# Reading binder mutations against a Photobacterium TIGR02444 family protein

A tryptophan, sharing a helix with two tyrosines and a phenylalanine, is the most distinctive residue of this site on a TIGR02444 family protein from Photobacterium. Its intended partner is a 73-residue minibinder. All structures and outcomes here are computed predictions about the interface, not measurements.

Target sequence: MPTANTFEQHAFAHQAFWDFSYDHYFKADVEAACLALQTFHHGSVNFALLMLWLDSQHVILSADQRHRLQQSLQPTDGLLQDYRAMRRALKPQLDDAGYQQLKDFELKVERQQQHDLIAHLNQMTLQAVTPDEPATNLARYCQSIGALALMDKLLAR

Starting binder: DDIASFSSALNGDLKNEFKKLVSYLARFFGGGPRRFPRRLERFFDRVRRRRADADDDDSDNSFFARIRSRRKQ

Predicted complex (target, then binder):
């Protein structure tokens, strides 16, 4: 194990990822790109945001590491799709307070997804790119789901 | 079974929040707590079959927009 080539790794904090995600999501056309990613490419917004965040920190994931992180979302991604469909179908039958309760719980599940990603990430031995090299986690993810056209908007360009 | 699968995927704190939500829906749809999982299962089944690309393209579908409306100062 070549420890001399491994950068000093600090544990990633879920709150930092959440704060980054919230701040970035409302830039320019990022929200619209995230909805397109979710709707038309069956992608995960939380995963795309994690890829972007790791790129900003010059961390590069191997294909196997990316796959393992994606698998950690499988228990909740399908269920969230069903939950969202149920929420939309119930909207006409609920008052504003009831519909807000459905939205609030949905958001709590989405926060748990970020916590799960960070927990798995902190169990990995990660590699840094040099300062001169772009990290490419988001590009590789978007390529894998056919969403490269969304890159400029996801990057808030 | 989808309700049971959804509940089992949740951590302890979320499971408690889900139970609170389930209790709320039970009152709204006229069922007691014991009838509530079946009524909720029927709603999940109905919603899945109706799975809509329903165009309610307002902020309700936005990932974080729900937070922004609550955090308005």
């Amino acid at each position: 194990m070549p420890t001399a080539n491994t950068f000093e790794q600090h544990a990633f904090a879920h709150q930092a990822f959440w704060d980054f995600s919230y701040d970035h999501y409302f830039k320019a056309d990022v929200e619209a790109a995230c909805l397109a990613l979710q709707t038309f490419h069956h992608g995960s917004v939380n995963f795309a945001l994690l890829m972007l965040w790791l790129d900003s920190q010059h961390v590069i994931l191997s294909a196997d590491q990316r796959h393992r992180l994606q698998q950690s979302l499988q228990p909740t991604d399908g269920l969230l799709q069903d939950y969202r469909a149920m929420r939309r179908a119930l909207k006409p039958q609920l008052d504003d307070a009831g519909y807000q309760q459905l939205k609030d719980f949905e958001l709590k599940v989405e926060r748990q997804q970020q916590h799960d990603l960070i927990a798995h990430l902190n169990q990995m031995t990660l590699q840094a790119v040099t300062p001169d090299e772009p990290a490419t986690n988001l590009a590789r993810y978007c390529q894998s789901i056919g969403a490269l056209a969304l890159m400029d908007k996801l990057l808030a360009r | 079974d989808d309700i049971a699968s959804f509940s089992s995927a949740l951590n302890g704190d979320l499971k408690n929040e889900f139970k609170k939500l389930v209790s709320y829906l039970a009152r709204f749809f006229g069922g007691g707590p014991r009838r509530f999982p079946r009524r909720l299962e029927r709603f999940f089944d109905r919603v899945r079959r109706r799975r809509a690309d329903a165009d309610d393209d307002d902020s309700d579908n936005s990932f974080f927009a729900r937070i922004r409306s609550r955090r308005k100062q």

Each step mutates the best binder so far, called the template, and is compared with it.

## Step 1: Phe18Tyr and Phe63Tyr

Binder Phe18 rests on target Phe105, while binder Phe63 meets target Tyr25, Val45, Asn46 and Glu110. What does adding a hydroxyl to each ring do?

Result: The pair ranks lower and is dropped. The model cannot place the binder reliably, so neither hydroxyl can be singled out.

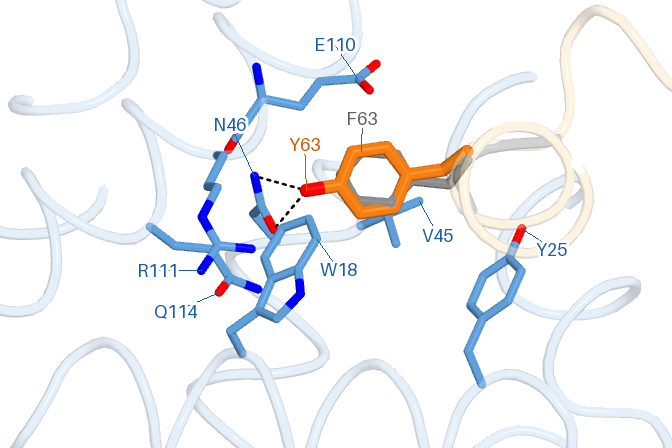
Phe63Tyr near target Tyr25, Val45, Asn46 and Glu110, with the old side chain gray, the new one orange and target residues blue. In every panel, a dashed line is a polar contact in that particular model; the discussion ignores those that don't recur across predictions.

## Step 2: Asn11Lys

Binder Asn11, in a loop, hydrogen-bonds to target Gln112. How does a longer, positive side chain fare?

Result: Predicted affinity is about the same, and the template stands. Lysine forms a salt bridge with target Asp116 instead, apparently trading one polar contact for a comparable one.

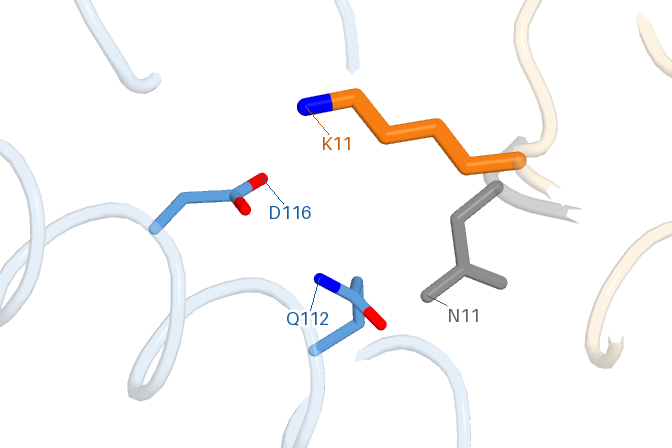
Asn11Lys with target Gln112 and Asp116.

## Step 3: Val47Tyr

Binder Val47, in helix 3, grazes target Asp82, Ala85 and Ala89. What happens with a large ring here?

Result: The ranking hardly moves, so valine stays. Tyrosine lies against both alanines, but binder Asp60 loses contact with target Tyr99 and Lys103, which may offset the gain.

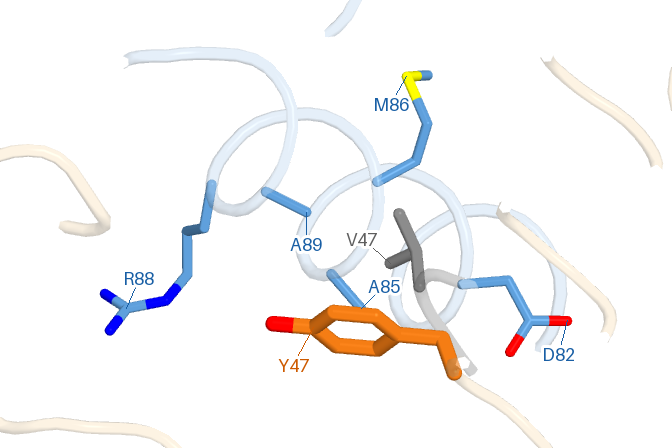
Val47Tyr with target Asp82, Ala85, Met86 and Ala89.

## Step 4: Leu21Ala and Phe43Leu

Binder Leu21, in helix 2, nestles among target Tyr83, Gln101, Leu102 and Phe105. Phe43, in binder helix 3, has no consistent partner. What follows from shrinking both?

Result: The pair is predicted to weaken binding and is discarded. No dependable binding arrangement emerges. Losing the leucine's hydrophobic contacts is a plausible cause, though untested alone.

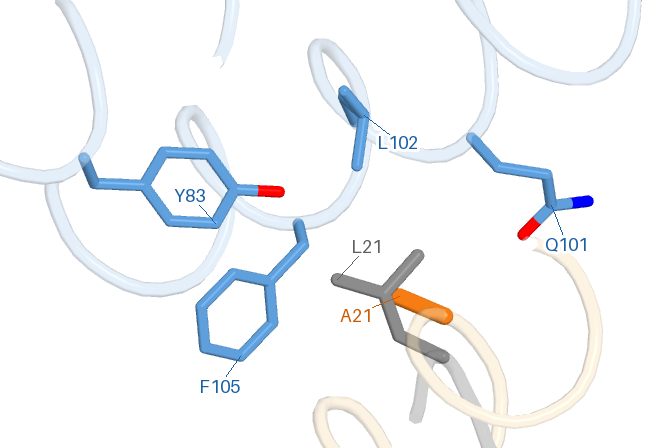
Leu21Ala with target Tyr83, Gln101, Leu102 and Phe105.

## Step 5: Tyr24Leu and Asp58Lys

Binder Tyr24, in helix 2, covers target Gly98 and Gln101, and binder loop residue Asp58 pairs with target Lys91. How do ring removal and charge reversal combine?

Result: The predicted effect is negative, leaving the template unchanged. The binder's placement becomes uncertain. Lysine facing lysine could repel, but the missing ring may also matter.

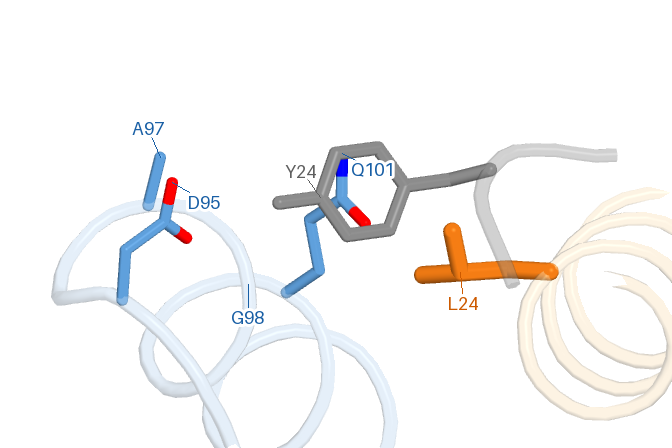
Tyr24Leu with target Asp95, Gly98 and Gln101.

## Step 6: Phe6Ile

Binder Phe6, in helix 1, touches target Leu79. What does a branched aliphatic side chain do here?

Result: The two rank about equally, and phenylalanine remains. Isoleucine also reaches Leu79, suggesting that either greasy shape serves.

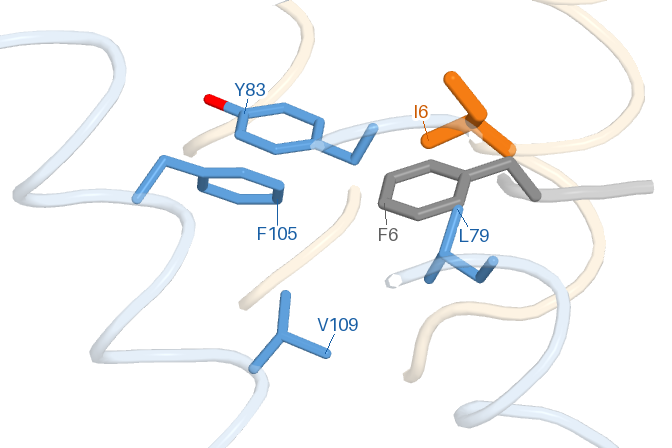
Phe6Ile with target Leu79, Tyr83 and Phe105.

## Step 7: Ala9Gln and Phe43Ala

Binder Ala9, in helix 1, brushes target Pro75, Thr76 and Leu79, while binder Phe43 lacks a regular contact. What if the first grows and the second shrinks?

Result: The pair is expected to enhance affinity and becomes the template. Gln9 leans on target Leu79, and Ala43 meets target Leu90. Removing the ring may let helix 3 sit closer, but the contributions cannot be separated.

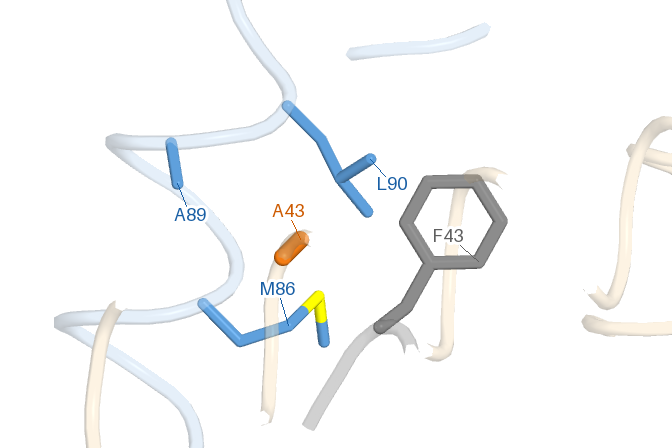
Phe43Ala with target Met86, Ala89 and Leu90.

## Step 8: Asp55Trp

Binder Asp55, in the loop after helix 3, only skims target Arg88. How does tryptophan compare?

Result: No clear change is predicted, and aspartate stays. The ring lies against Arg88, as aromatics often do with arginine, but binder Asp60 loses its backbone hydrogen bond with target Arg87, perhaps cancelling the benefit.

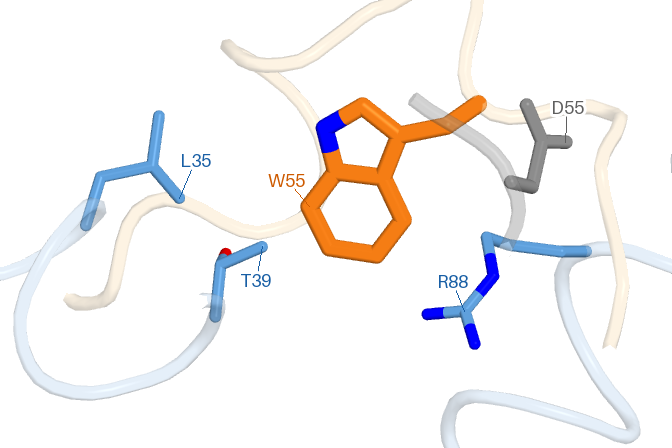
Asp55Trp with target Leu35, Thr39 and Arg88.

## Step 9: Ser59Asp

Binder Ser59, in the same loop, makes glancing contact with target Leu35. What does another negative charge do?

Result: The predicted effect is neutral, so the mutation is left behind. The aspartate finds no lasting partner, which probably explains the indifference.

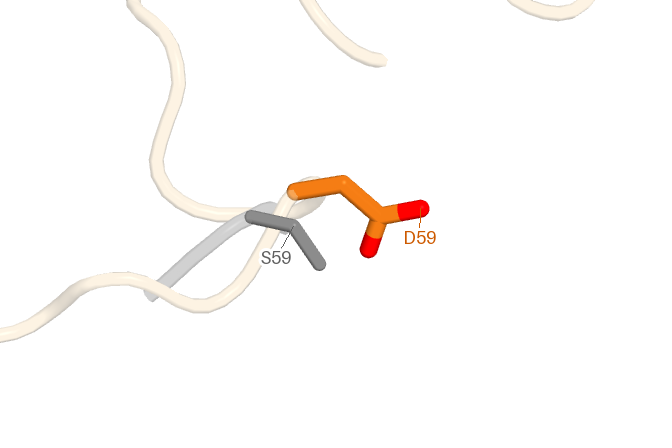
Ser59Asp, with no target residue close enough to be drawn.

## Step 10: Asp58Glu

In the current template, binder Asp58 hydrogen-bonds to target Thr39. What comes of lengthening it?

Result: Predicted affinity holds level, and Asp58 is retained. Glutamate loses the bond and merely grazes target Leu35, suggesting that this bond contributes little.

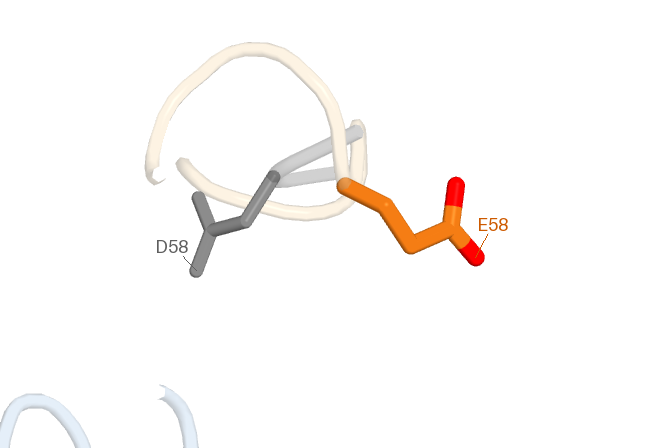
Asp58Glu, with the old binder laid onto the new pose and no target residue close enough to be drawn.

## Step 11: Phe63Gln

Binder loop residue Phe63 contacts target Tyr25, Val45, Asn46, Leu49 and Glu110, with a backbone hydrogen bond to Tyr25. How does an amide fare in place of the ring?

Result: Glutamine is predicted to strengthen binding and enters the template. It keeps the Tyr25 bond and Glu110 contact, and adds a hydrogen bond to Asn46. A slim, flexible amide may suit this partly polar spot better than a ring.

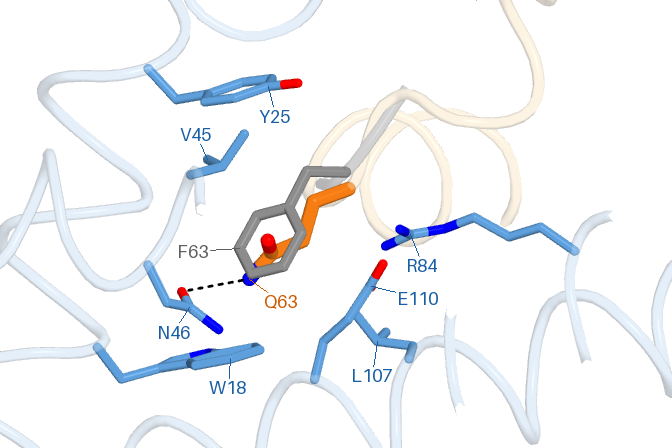
Phe63Gln with target Tyr25, Val45, Asn46 and Glu110.

## Step 12: Gln9Asn

Binder Gln9 rests against target Leu79. What does shortening it by one carbon do?

Result: The design ranks much as before, and Gln9 stays. Asparagine still reaches Leu79, so exact length seems unimportant.

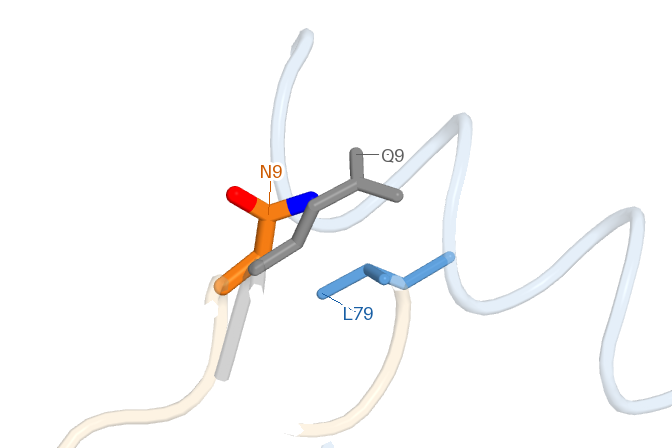
Gln9Asn with target Leu79.

## Step 13: Leu14Tyr and Arg39Ala

Binder Leu14, in helix 2, sits against target Lys108, Val109 and Gln112. Arg39, in binder helix 3, hydrogen-bonds to target Gln93. What follows from enlarging one and trimming the other?

Result: The combination is expected to reduce affinity and is rejected. Tyr14 hydrogen-bonds to Gln112 and the Lys108 backbone but leaves Val109, while Ala39 scarcely reaches target Leu90 and Gln93. Either loss could be responsible.

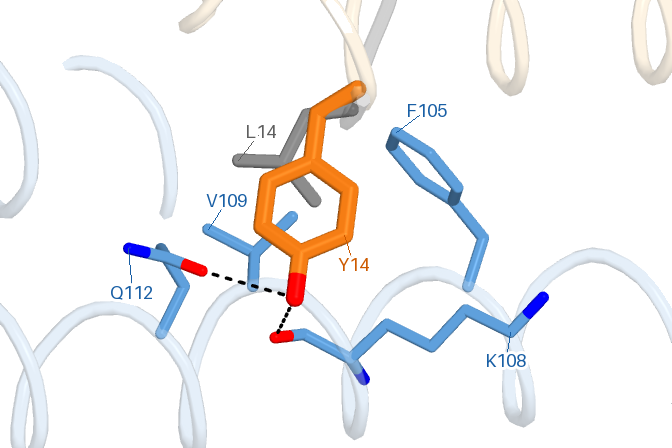
Leu14Tyr with target Lys108, Val109 and Gln112.

## Step 14: Arg39Met

Binder Arg39 still has its hydrogen bond to target Gln93. How does a long, uncharged side chain compare?

Result: Predicted affinity is higher, and methionine joins the template. It lies along target Leu90 and Gln93, and binder Phe36 also gains contact with Leu90. This position seems to favor a nonpolar side chain with more reach than alanine.

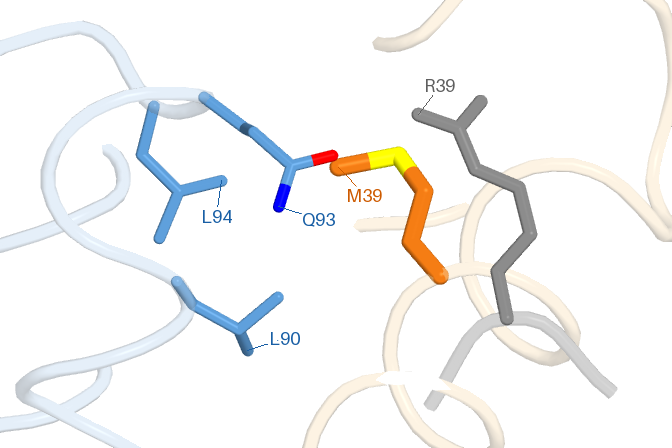
Arg39Met with target Leu90, Gln93 and Leu94.

## Step 15: Asp56Leu and Ile67Trp

Binder loop residue Asp56 has a salt bridge with target Arg88 and a backbone hydrogen bond with target Thr39. Ile67, in binder helix 4, touches target Tyr22 and Leu107. What do bulkier hydrophobic replacements do?

Result: The pair ranks higher and is carried forward. Leu56 keeps the backbone bond but gives up the salt bridge. Trp67 spreads across target Trp18, Ser21, Tyr22, Tyr25, Phe26 and Leu107. Filling this aromatic pocket is a likely explanation, although neither mutation is tested alone.

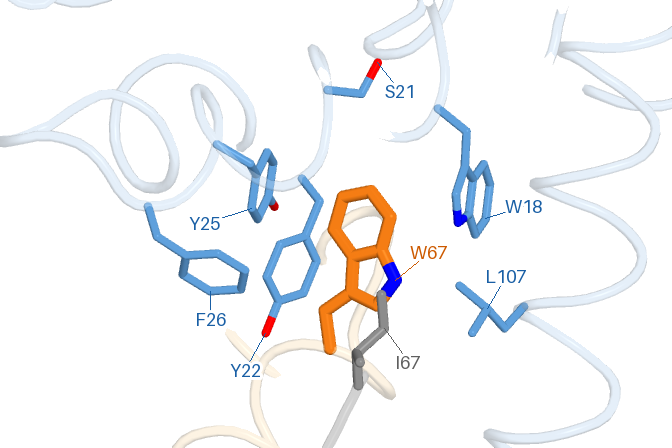
Ile67Trp with target Trp18, Ser21, Tyr22, Tyr25, Phe26 and Leu107.

## Step 16: Asn61Arg

Binder loop residue Asn61 lies against target Arg88 and makes a backbone hydrogen bond with target Gln38. What does arginine do here?

Result: Predicted affinity is far lower, so Asn61 remains. Arginine loses that bond and only brushes target Leu35, Thr39 and Arg88, while binder Leu56 and Asp58 also lose contacts. A bulky positive group beside Arg88 may dislodge the loop.

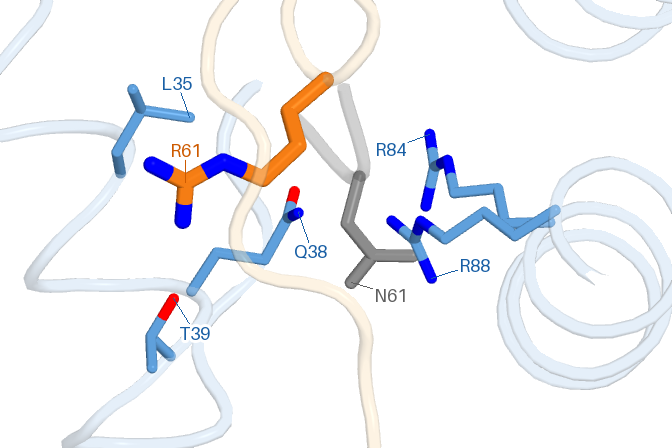
Asn61Arg with target Leu35, Gln38, Thr39 and Arg88.

## Step 17: Phe28Arg and Arg66Ala

Binder Phe28, in helix 2, skims target Asp95 and Ala97. Arg66, in binder helix 4, contacts target Lys103 and Leu107 and pairs with target Asp104. What happens when one arginine arrives and another leaves?

Result: The predicted effect is positive, and both mutations are kept. Arg28 forms a salt bridge with Asp95. Ala66 still touches Lys103 and Leu107, while binder Arg70 pairs with Asp104. Better charge placement may explain the shared gain.

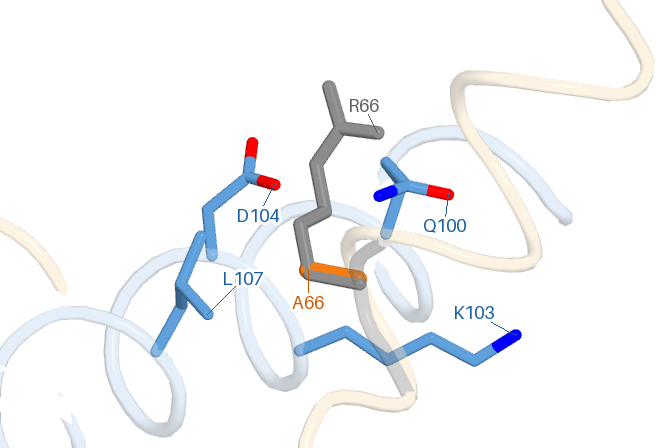
Arg66Ala with target Lys103, Asp104 and Leu107.

## Step 18: Phe29Ile and Asp57Glu

Binder Phe29, in helix 2, rests on target Gln93 and Leu94, whereas binder loop residue Asp57 has no stable partner. How do a smaller hydrophobe and a longer acid fare together?

Result: The pair is predicted to strengthen binding and is adopted. Ile29 only grazes Leu94, while Glu57 reaches target Phe40. With contacts both lost and gained, the cause is unclear.

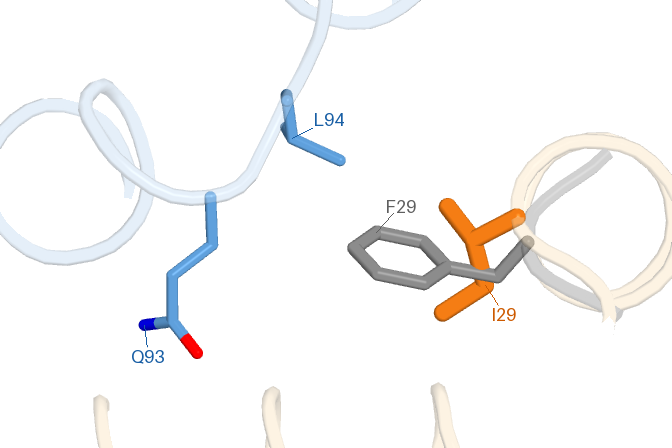
Phe29Ile with target Gln93 and Leu94.

## The final design

The template from step 18 is the best overall. It ranks far higher than the start, and its interface is predicted with confidence. It carries Ala9Gln, Phe28Arg, Phe29Ile, Arg39Met, Phe43Ala, Asp56Leu, Asp57Glu, Phe63Gln, Arg66Ala and Ile67Trp.

Final binder: DDIASFSSQLNGDLKNEFKKLVSYLARRIGGGPRRFPRMLERAFDRVRRRRADADLEDSDNSQFAAWRSRRKQ

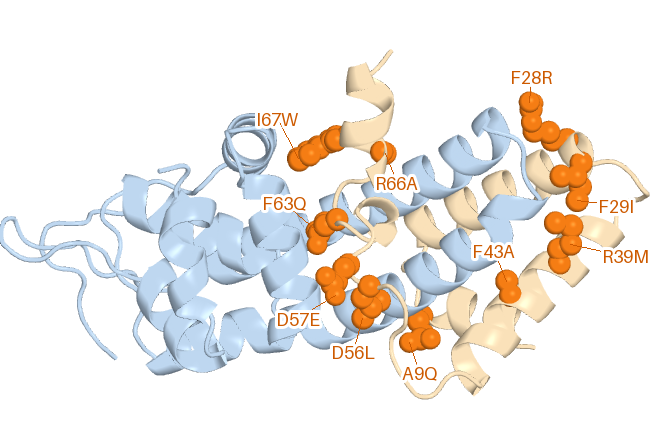
The final complex, with the target pale blue, the binder pale orange and side chains that differ from the start as orange spheres.

## What this target wants

The predictions favor hydrophobic coverage of several target patches. Binder Leu14, Phe18 and Leu21 cover the stretch around target Leu102, Phe105 and Val109. Binder Met39 and a small Ala43 meet target Leu90, and binder Trp67 fills the aromatic pocket beside target Trp18.

Polar partners are favored around these patches: a flexible amide at binder position 63 near target Asn46 and Glu110, and binder Arg28 and Arg70 opposite target Asp95 and Asp104. The binder's acidic loop, especially Asp60, complements target Arg87, Lys91 and Lys103, with a compact, neutral Asn61 beside target Arg88. Only the gains at binder positions 39 and 63 come from single mutations, so the other preferences are less certain.

Above all, the predictions argue against arginine at binder position 61. On evidence from paired mutations only, they also discourage tyrosine at binder positions 14, 18 and 63, alanine at 21 and 39, leucine at 24 and 43, and lysine at 58.